Scientist: An arginine stands on a strand of our target, an aromatic compound catabolic protein from Loigolactobacillus, and a nanobody is modelled against that surface.

The target sequence is: MNLIEFLGIETVKQTAEQVVLRLPVTDQLKQPFGLVHGGINAVLAETAASLGANESARAWHKIAVGVDLEVHHLRAVQAGVLEATATPIHAGKTVQAWQVELTETTKQVVTASATVTLLLQKQARV

The starting nanobody is: EVQLVESGGGVVQPGGSLRLSCAASGSISDNYIMAWYRQAPGKQRELVALIFSSGRTFSADSVKGRFTISRVNAKDTVYLQMNSLRPEDTALYYCYMDMYEDDRTVVYWGQGTLVTVSS

Here is the predicted structure of the unmutated complex.
Amino acid sequence: MNLIEFLGIETVKQTAEQVVLRLPVTDQLKQPFGLVHGGINAVLAETAASLGANESARAWHKIAVGVDLEVHHLRAVQAGVLEATATPIHAGKTVQAWQVELTETTKQVVTASATVTLLLQKQARV
Amino acid sequence: EVQLVESGGGVVQPGGSLRLSCAASGSISDNYIMAWYRQAPGKQRELVALIFSSGRTFSADSVKGRFTISRVNAKDTVYLQMNSLRPEDTALYYCYMDMYEDDRTVVYWGQGTLVTVSS
Repeated sequence: MNLIEFLGIETVKQTAEQVVLRLPVTDQLKQPFGLVHGGINAVLAETAASLGANESARAWHKIAVGVDLEVHHLRAVQAGVLEATATPIHAGKTVQAWQVELTETTKQVVTASATVTLLLQKQARV
Repeated sequence: EVQLVESGGGVVQPGGSLRLSCAASGSISDNYIMAWYRQAPGKQRELVALIFSSGRTFSADSVKGRFTISRVNAKDTVYLQMNSLRPEDTALYYCYMDMYEDDRTVVYWGQGTLVTVSS
């Protein structure tokens, strides 16, 4: 079981222009005081951007590898559903930059924002 | 528009069982979450159990092994089977749906059905 399956992340949309992920807030995501651990925002942002970058990287026989991640944690979350929406800022053949906005859908509020930088690298095999 | 109608709430003794149902009507997309939330007096609304349109489910640790969310073959109705009920399960139970369509999430709530667990 990989990390994405373990956490319960579901992919809603996955294209080179947009990736949308959803993650129900369950007890396993929480830090000891009952708030979602801030690192969950990082996992969602990295995952969403990586999926999006790899949509175009595949056409160039490359794989996208994350090299920088900046997350602003804007609002604590105790319950609901987290939604990450990733869109490209720059989708080059060597470097891609993606922005990710995280919301809590039951209250319809922004909870975090992130920027992910990825390098596209040649895949040694298919 | 989507409307959610809950049923199945009532009064039950500790250790008893209830089955809640939520019927969704209206224009429902292929990509949705349906869920049960509950709110006891003076507490925040909390997730109880959730089902994705894919059929994947999650439930809160406090109800694992006792509550099961399920869906009929048609995607319009979900159930919450509640077994081994405890007084702390007393709450107003809400059906929740969100749908992704037209590049945004649209959220719906039912009016709630009351579950009371008391001797």

Numbering runs sequentially along each chain, without an antibody scheme. What does the interface look like?

Colleague: The structures and binding outcomes are all computed, with nothing measured. The arginine is target R22, which meets binder I33 in CDR1 and D98 in CDR3. CDR2 lies against target E10 and P24, while CDR3 reaches from target V12 and K13 to target T105 and T106.

Scientist: The first candidate has D to G at position 103, in CDR3. Is it a better binder than the starting design?

Colleague: No, it's predicted to be poorer. Binder D103 forms a salt bridge with target K13. Glycine cannot supply that charge, and the complex no longer settles into a reliable pose. The starting design stays.

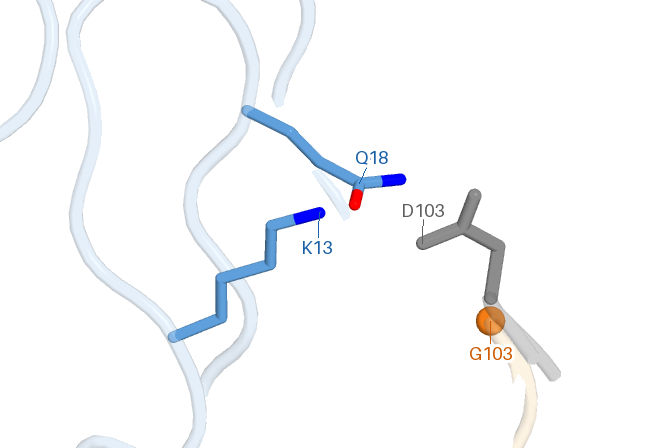
D to G at position 103 near target K13 and Q18, with the old side chain gray, the new one orange and target residues blue. Only one of the repeated predictions is pictured each time, with dashes for its possible hydrogen bonds; only those that persist from model to model count as bonds in the text.

Scientist: Y to P at position 96, at the base of CDR3: keep or toss?

Colleague: Toss; predicted binding worsens. Binder Y96 hydrogen-bonds to target T105 and rests against T106. Proline lacks both the reach and the hydroxyl, and it may distort the backbone, though its placement is too uncertain to tell.

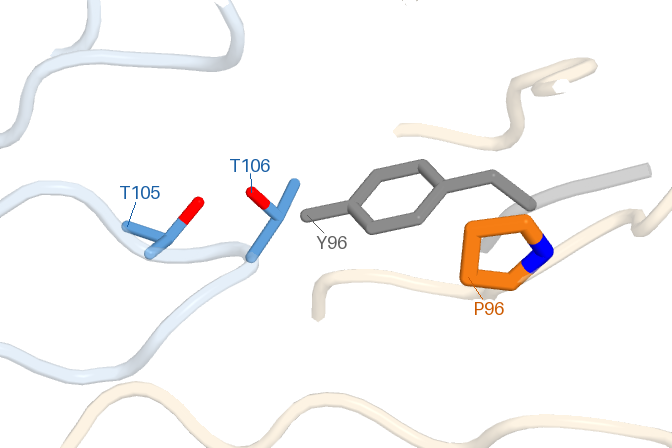
Y to P at position 96, with target T105 and T106.

Scientist: Does S to G at position 54, in CDR2, strengthen, weaken or preserve binding?

Colleague: Preserves it, by this estimate, although the candidate's pose is doubtful. Binder S54 only grazes target E10 in this design, so there may be little to lose. The serine stays.

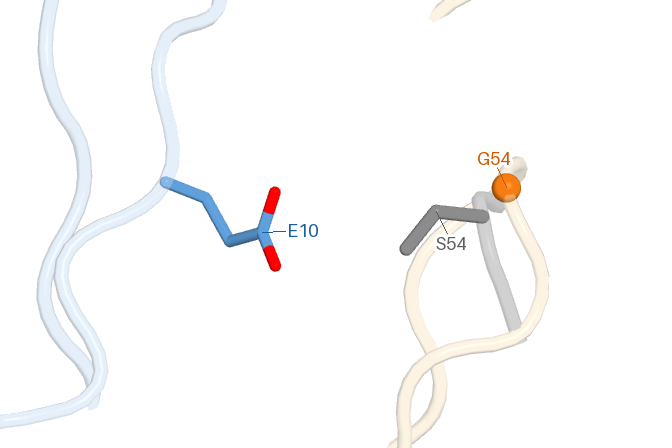
S to G at position 54, with target E10.

Scientist: Does Y to L at position 100, in CDR3, make a better binder?

Colleague: No, they're predicted to be on par. Binder Y100 lies against target V12 and V20 and hydrogen-bonds to Q18. Leucine keeps both valine contacts and adds K13, but gives up the hydrogen bond. Elsewhere, binder Y37 gains contact with target T106, and binder N31 loses its bond to the target V12 backbone. The changes may cancel, and the substitution isn't kept.

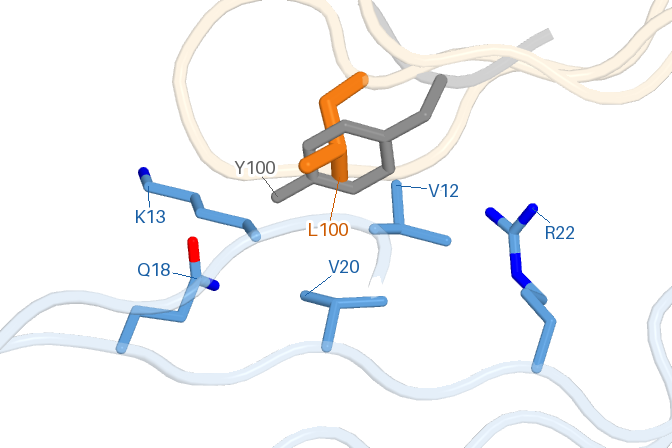
Y to L at position 100, with target V12, K13, Q18, V20 and R22.

Scientist: Keep or toss V to Y at position 107, late in CDR3?

Colleague: Toss; binding is expected to worsen. Binder V107 sits against target T105. The much larger tyrosine may not fit there, but the model offers no dependable arrangement to confirm that.

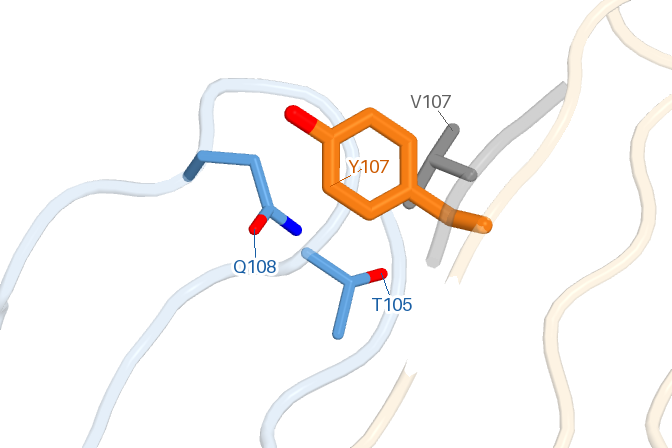
V to Y at position 107, with target T105 and Q108.

Scientist: What is your estimate for Y to F at position 32 and I to T at position 33, both in CDR1, together with Y to F at position 100?

Colleague: They strengthen binding, by this estimate. Binder I33 merely leans on target R22, whereas threonine hydrogen-bonds to it, a good match for a charged group. Binder Y32 brushes R22, while F32 has no lasting contact. Binder F100 keeps target V12 and V20, adds K13 and loses the bond to Q18. Binder V107 also picks up target Q108. No single substitution can take the credit, and all three enter the best design so far.

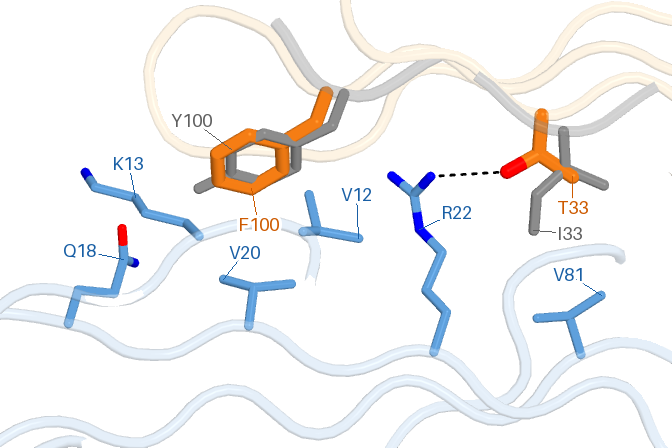
Y to F at position 100 and I to T at position 33, with target V12, K13, Q18, V20, R22 and V81.

Scientist: On that background, does D to G at position 103 beat the best design so far?

Colleague: Yes, it's the better binder in the predictions. The salt bridge to target K13 goes, but the backbone of binder G103 hydrogen-bonds to target Q18, and binder R56 gains a bond to the target G8 backbone. Glycine's flexibility may let the loop reach Q18, which binder position 100 no longer hydrogen-bonds to. The same substitution hurts the starting design, so its value depends on context. Here it is carried forward.

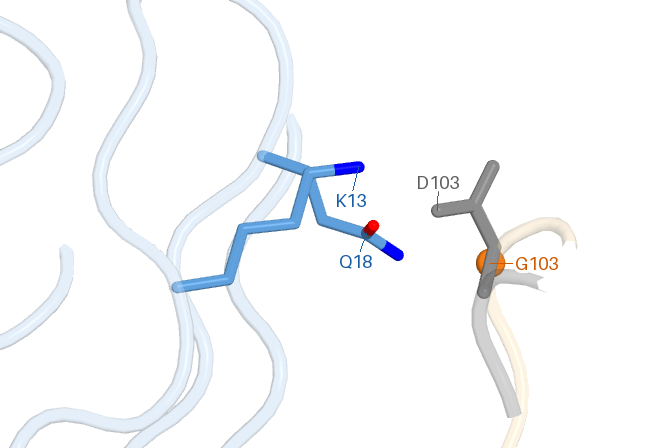
D to G at position 103, with target K13 and Q18.

Scientist: F to Y at position 52, in CDR2: keep or toss?

Colleague: Toss; predicted binding worsens sharply. Binder F52 lies across target E10, R22 and P24. Tyrosine retains E10 and P24 and bonds to the target G8 backbone, but loses R22, while binder G103 loses its bond to target Q18. New contacts appear, including binder Q44 with target Q78 and binder L50 with target P24, yet they don't compensate. The hydroxyl may pull the ring from its preferred seat.

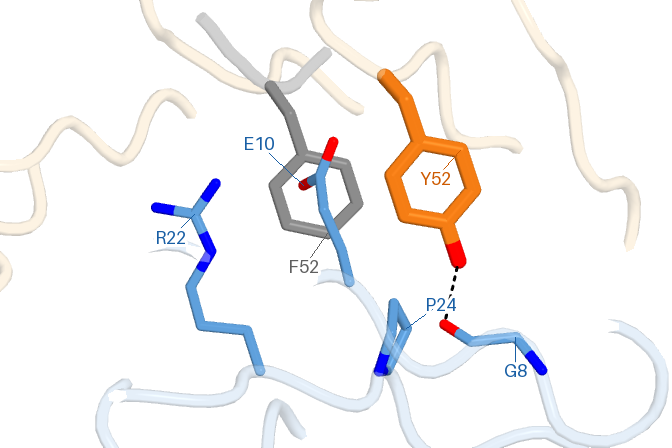
F to Y at position 52, with target G8, E10, R22 and P24.

Scientist: How does binding respond to N to F at position 31 in CDR1, S to R at position 54 and Y to T at position 96, all together?

Colleague: It weakens greatly, by this estimate. Binder S54 by now hydrogen-bonds to target E10, and arginine makes that a salt bridge. But binder F31 loses the asparagine's bond to the target V12 backbone, and binder T96 loses the tyrosine's hold on target T105 and T106. Binder F32 gains target V12, while binder F52 slips off target R22. The blame can't be divided among the three, and none is kept.

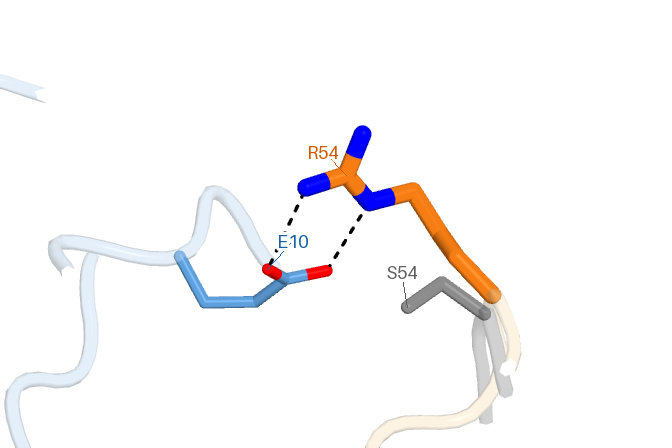
S to R at position 54, with target E10.

Scientist: Is a candidate with G to Y at position 103 better than the best design so far?

Colleague: No, it's predicted to be far poorer. The backbone bond to target Q18 disappears, and tyrosine only skims that residue. Binder R56 loses its bond to target G8 and binder F58 leaves target T26, despite gains such as a bond from binder Y37 to target T106. A bulky residue probably prevents the loop shape that glycine allows.

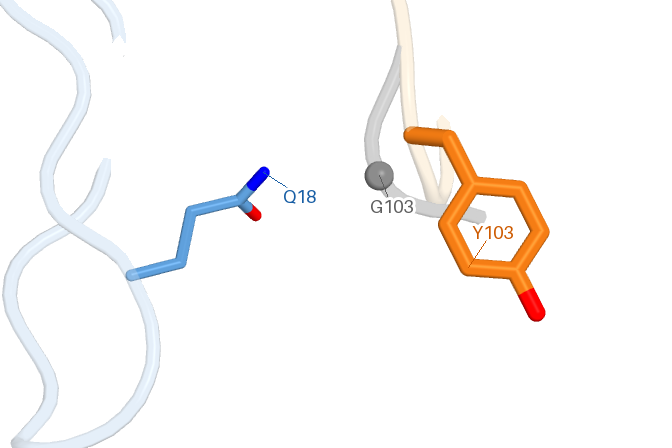
G to Y at position 103, with target Q18.

Scientist: Keep or toss F to M at position 52?

Colleague: Toss; modelled binding falls steeply. Of the ring's partners, target E10, R22 and P24, methionine keeps only E10, and the binder shifts on the target. Binder S53 replaces S54 in bonding to E10, and binder R56 moves its backbone bond from target G8 to E5. A flexible chain seems a poor stand-in for a flat ring.

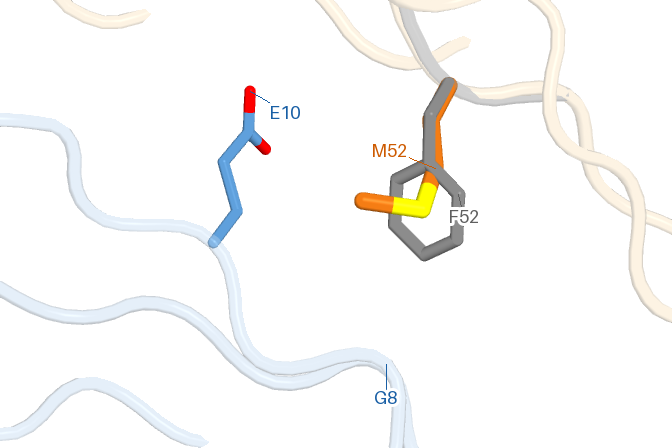
F to M at position 52, with target G8 and E10 and the old binder laid onto the new pose.

Scientist: Does R to P at position 56, in CDR2, strengthen, weaken or preserve binding?

Colleague: Weakens it greatly, by this estimate. Binder R56 forms a salt bridge with target E10 and a hydrogen bond to the target G8 backbone. Proline can make neither, and no trustworthy pose emerges.

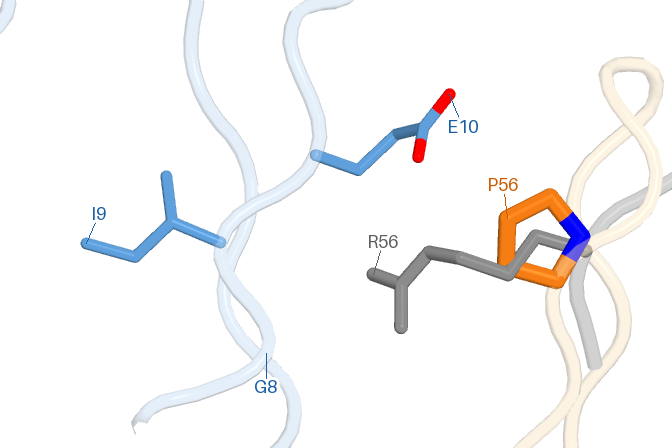
R to P at position 56, with target G8, I9 and E10.

Scientist: Does R to Q at position 56 give a better binder?

Colleague: No, it's predicted to be much poorer, again with an uncertain pose. Glutamine can donate hydrogen bonds and is easier on the backbone than proline, but it is shorter than arginine and neutral. Together, these candidates suggest that target E10 and G8 favor arginine's charge and reach.

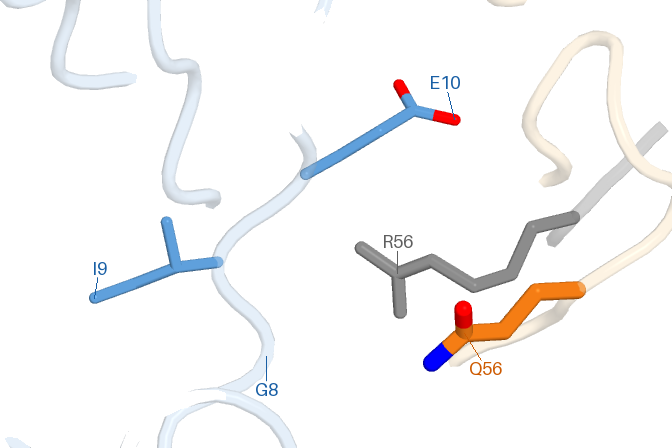
R to Q at position 56, with target G8, I9 and E10.

Scientist: F to V at position 100: keep or toss?

Colleague: Keep; predicted binding improves. Binder F100 now touches target K13, Q18 and V20, whereas valine touches only V20. The contacts alone don't explain the gain. A compact nonpolar group may suit this loop, though leucine brings no benefit in the starting design. This becomes the best design so far.

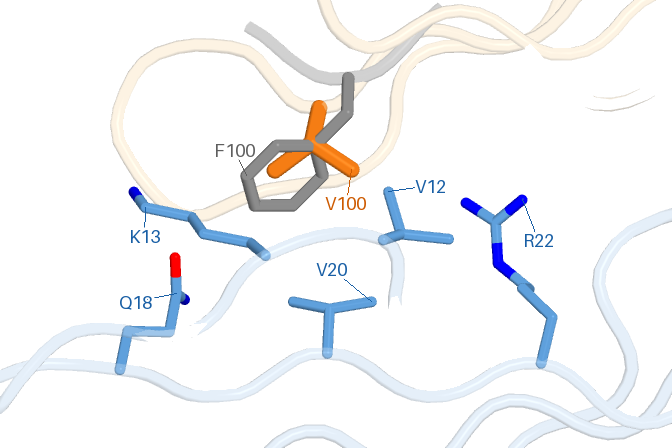
F to V at position 100, with target V12, K13, Q18, V20 and R22.

Scientist: What is your estimate for T to M at position 33?

Colleague: Binding weakens markedly, by this estimate. Binder T33 hydrogen-bonds to target R22, while methionine makes only glancing contact with R22 and V81. Binder L50 gains target P24, but that isn't enough. This substitution stands alone, so it supports a role for the small hydroxyl side chain.

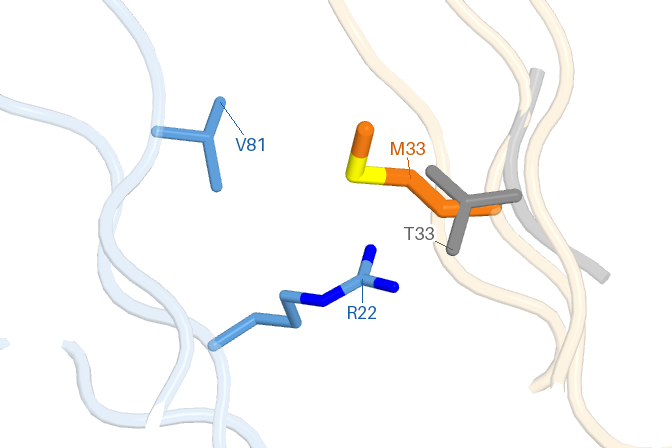
T to M at position 33, with target R22 and V81.

Scientist: Does S to M at position 54 improve on the best design so far?

Colleague: No, it's expected to bind far worse, and the model can't place it with confidence. Methionine removes the serine's hydrogen bond to target E10 and adds nonpolar bulk beside a charge. Glycine's neutral result comes from a design without that bond, so either the bond or the small size could matter.

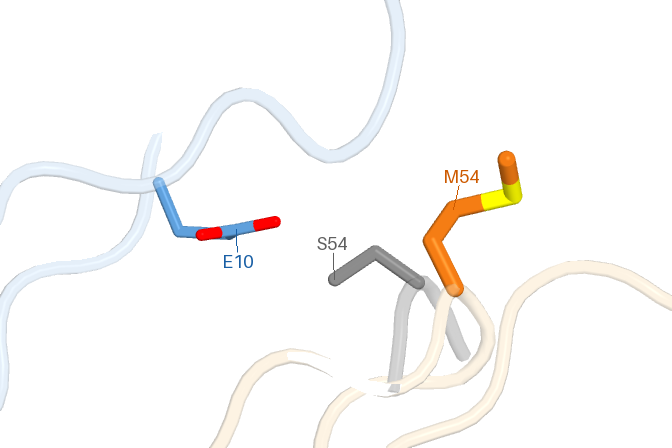
S to M at position 54, with target E10.

Scientist: Keep or toss T to W at position 33, F to R at position 52 and D to Y at position 98, taken together?

Colleague: Toss; predicted binding is far worse, with no credible pose. All three original residues meet target R22: binder T33 by a hydrogen bond, F52 by packing and D98 by a salt bridge. The replacements remove the acid and could bring bulk and a like charge near that arginine, but their effects can't be separated.

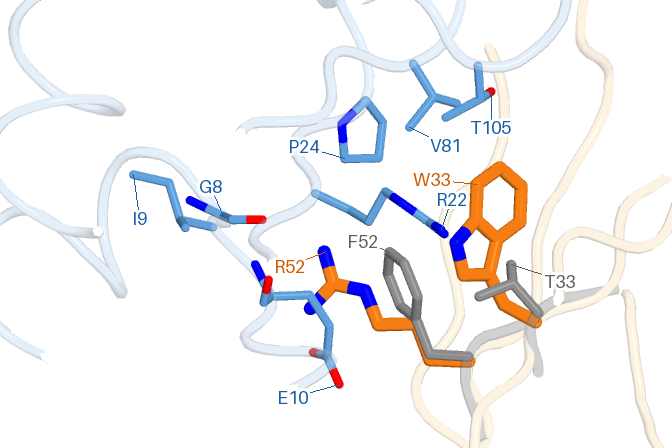
F to R at position 52 and T to W at position 33, laid onto the earlier design's pose, with target G8, I9, E10, R22, P24, V81 and T105.

Scientist: Does F to L at position 52 strengthen, weaken or preserve binding?

Colleague: Weakens it severely, by this estimate, and leaves the pose unresolved. Leucine is nonpolar too, but probably lacks the broad face that lets phenylalanine span target E10, R22 and P24.

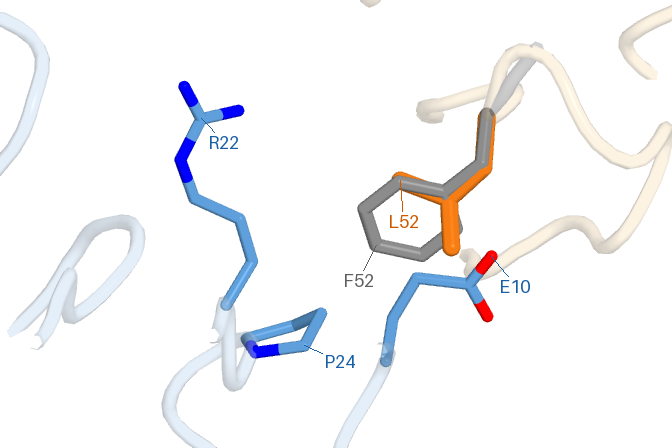
F to L at position 52, laid onto the earlier design's pose, with target E10, R22 and P24.

Scientist: Which design is best overall?

Colleague: The one with Y to F at position 32, I to T at position 33, Y to V at position 100 and D to G at position 103. It is predicted to bind far better than the start, with a confidently modelled interface.

Its sequence is: EVQLVESGGGVVQPGGSLRLSCAASGSISDNFTMAWYRQAPGKQRELVALIFSSGRTFSADSVKGRFTISRVNAKDTVYLQMNSLRPEDTALYYCYMDMVEDGRTVVYWGQGTLVTVSS

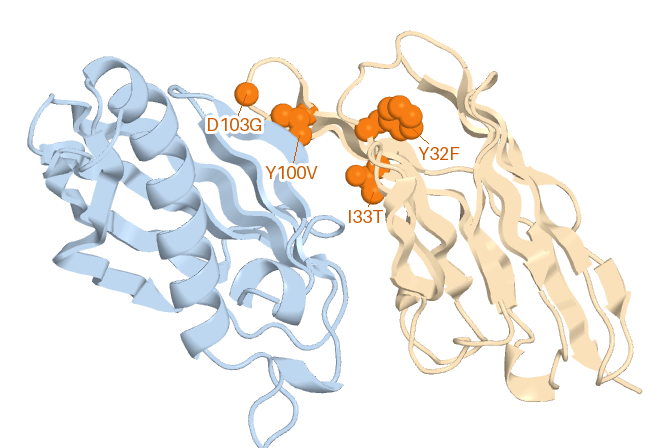
The whole final complex, with the target pale blue, the binder pale orange and side chains that differ from the start as orange spheres.

Scientist: So what does this target want from a binder?

Colleague: The predictions favor surrounding target R22 with a small hydrogen-bonding residue at binder position 33, an acid at 98 and phenylalanine at 52, although the acid is never varied alone. For target E10, they favor serine at binder position 54 and arginine at 56, which also reaches the target G8 backbone.

In CDR3, they favor valine at 100 against target V20, tyrosine at 96 bonding to target T105, and valine over tyrosine at 107. Glycine at 103 bonds to target Q18, but its benefit appears only after the substitutions at 32, 33 and 100. Binder F58 against target P24 and T26, binder Y37 and W109 against target T106, and binder T105 bonded to target E83 complete the interface, though none is varied.

The predictions argue against bulk at binder positions 33, 54, 103 and 107, proline at 56 or 96, and losing the charge at 56. At 52, even close relatives of phenylalanine are expected to cost a great deal of binding.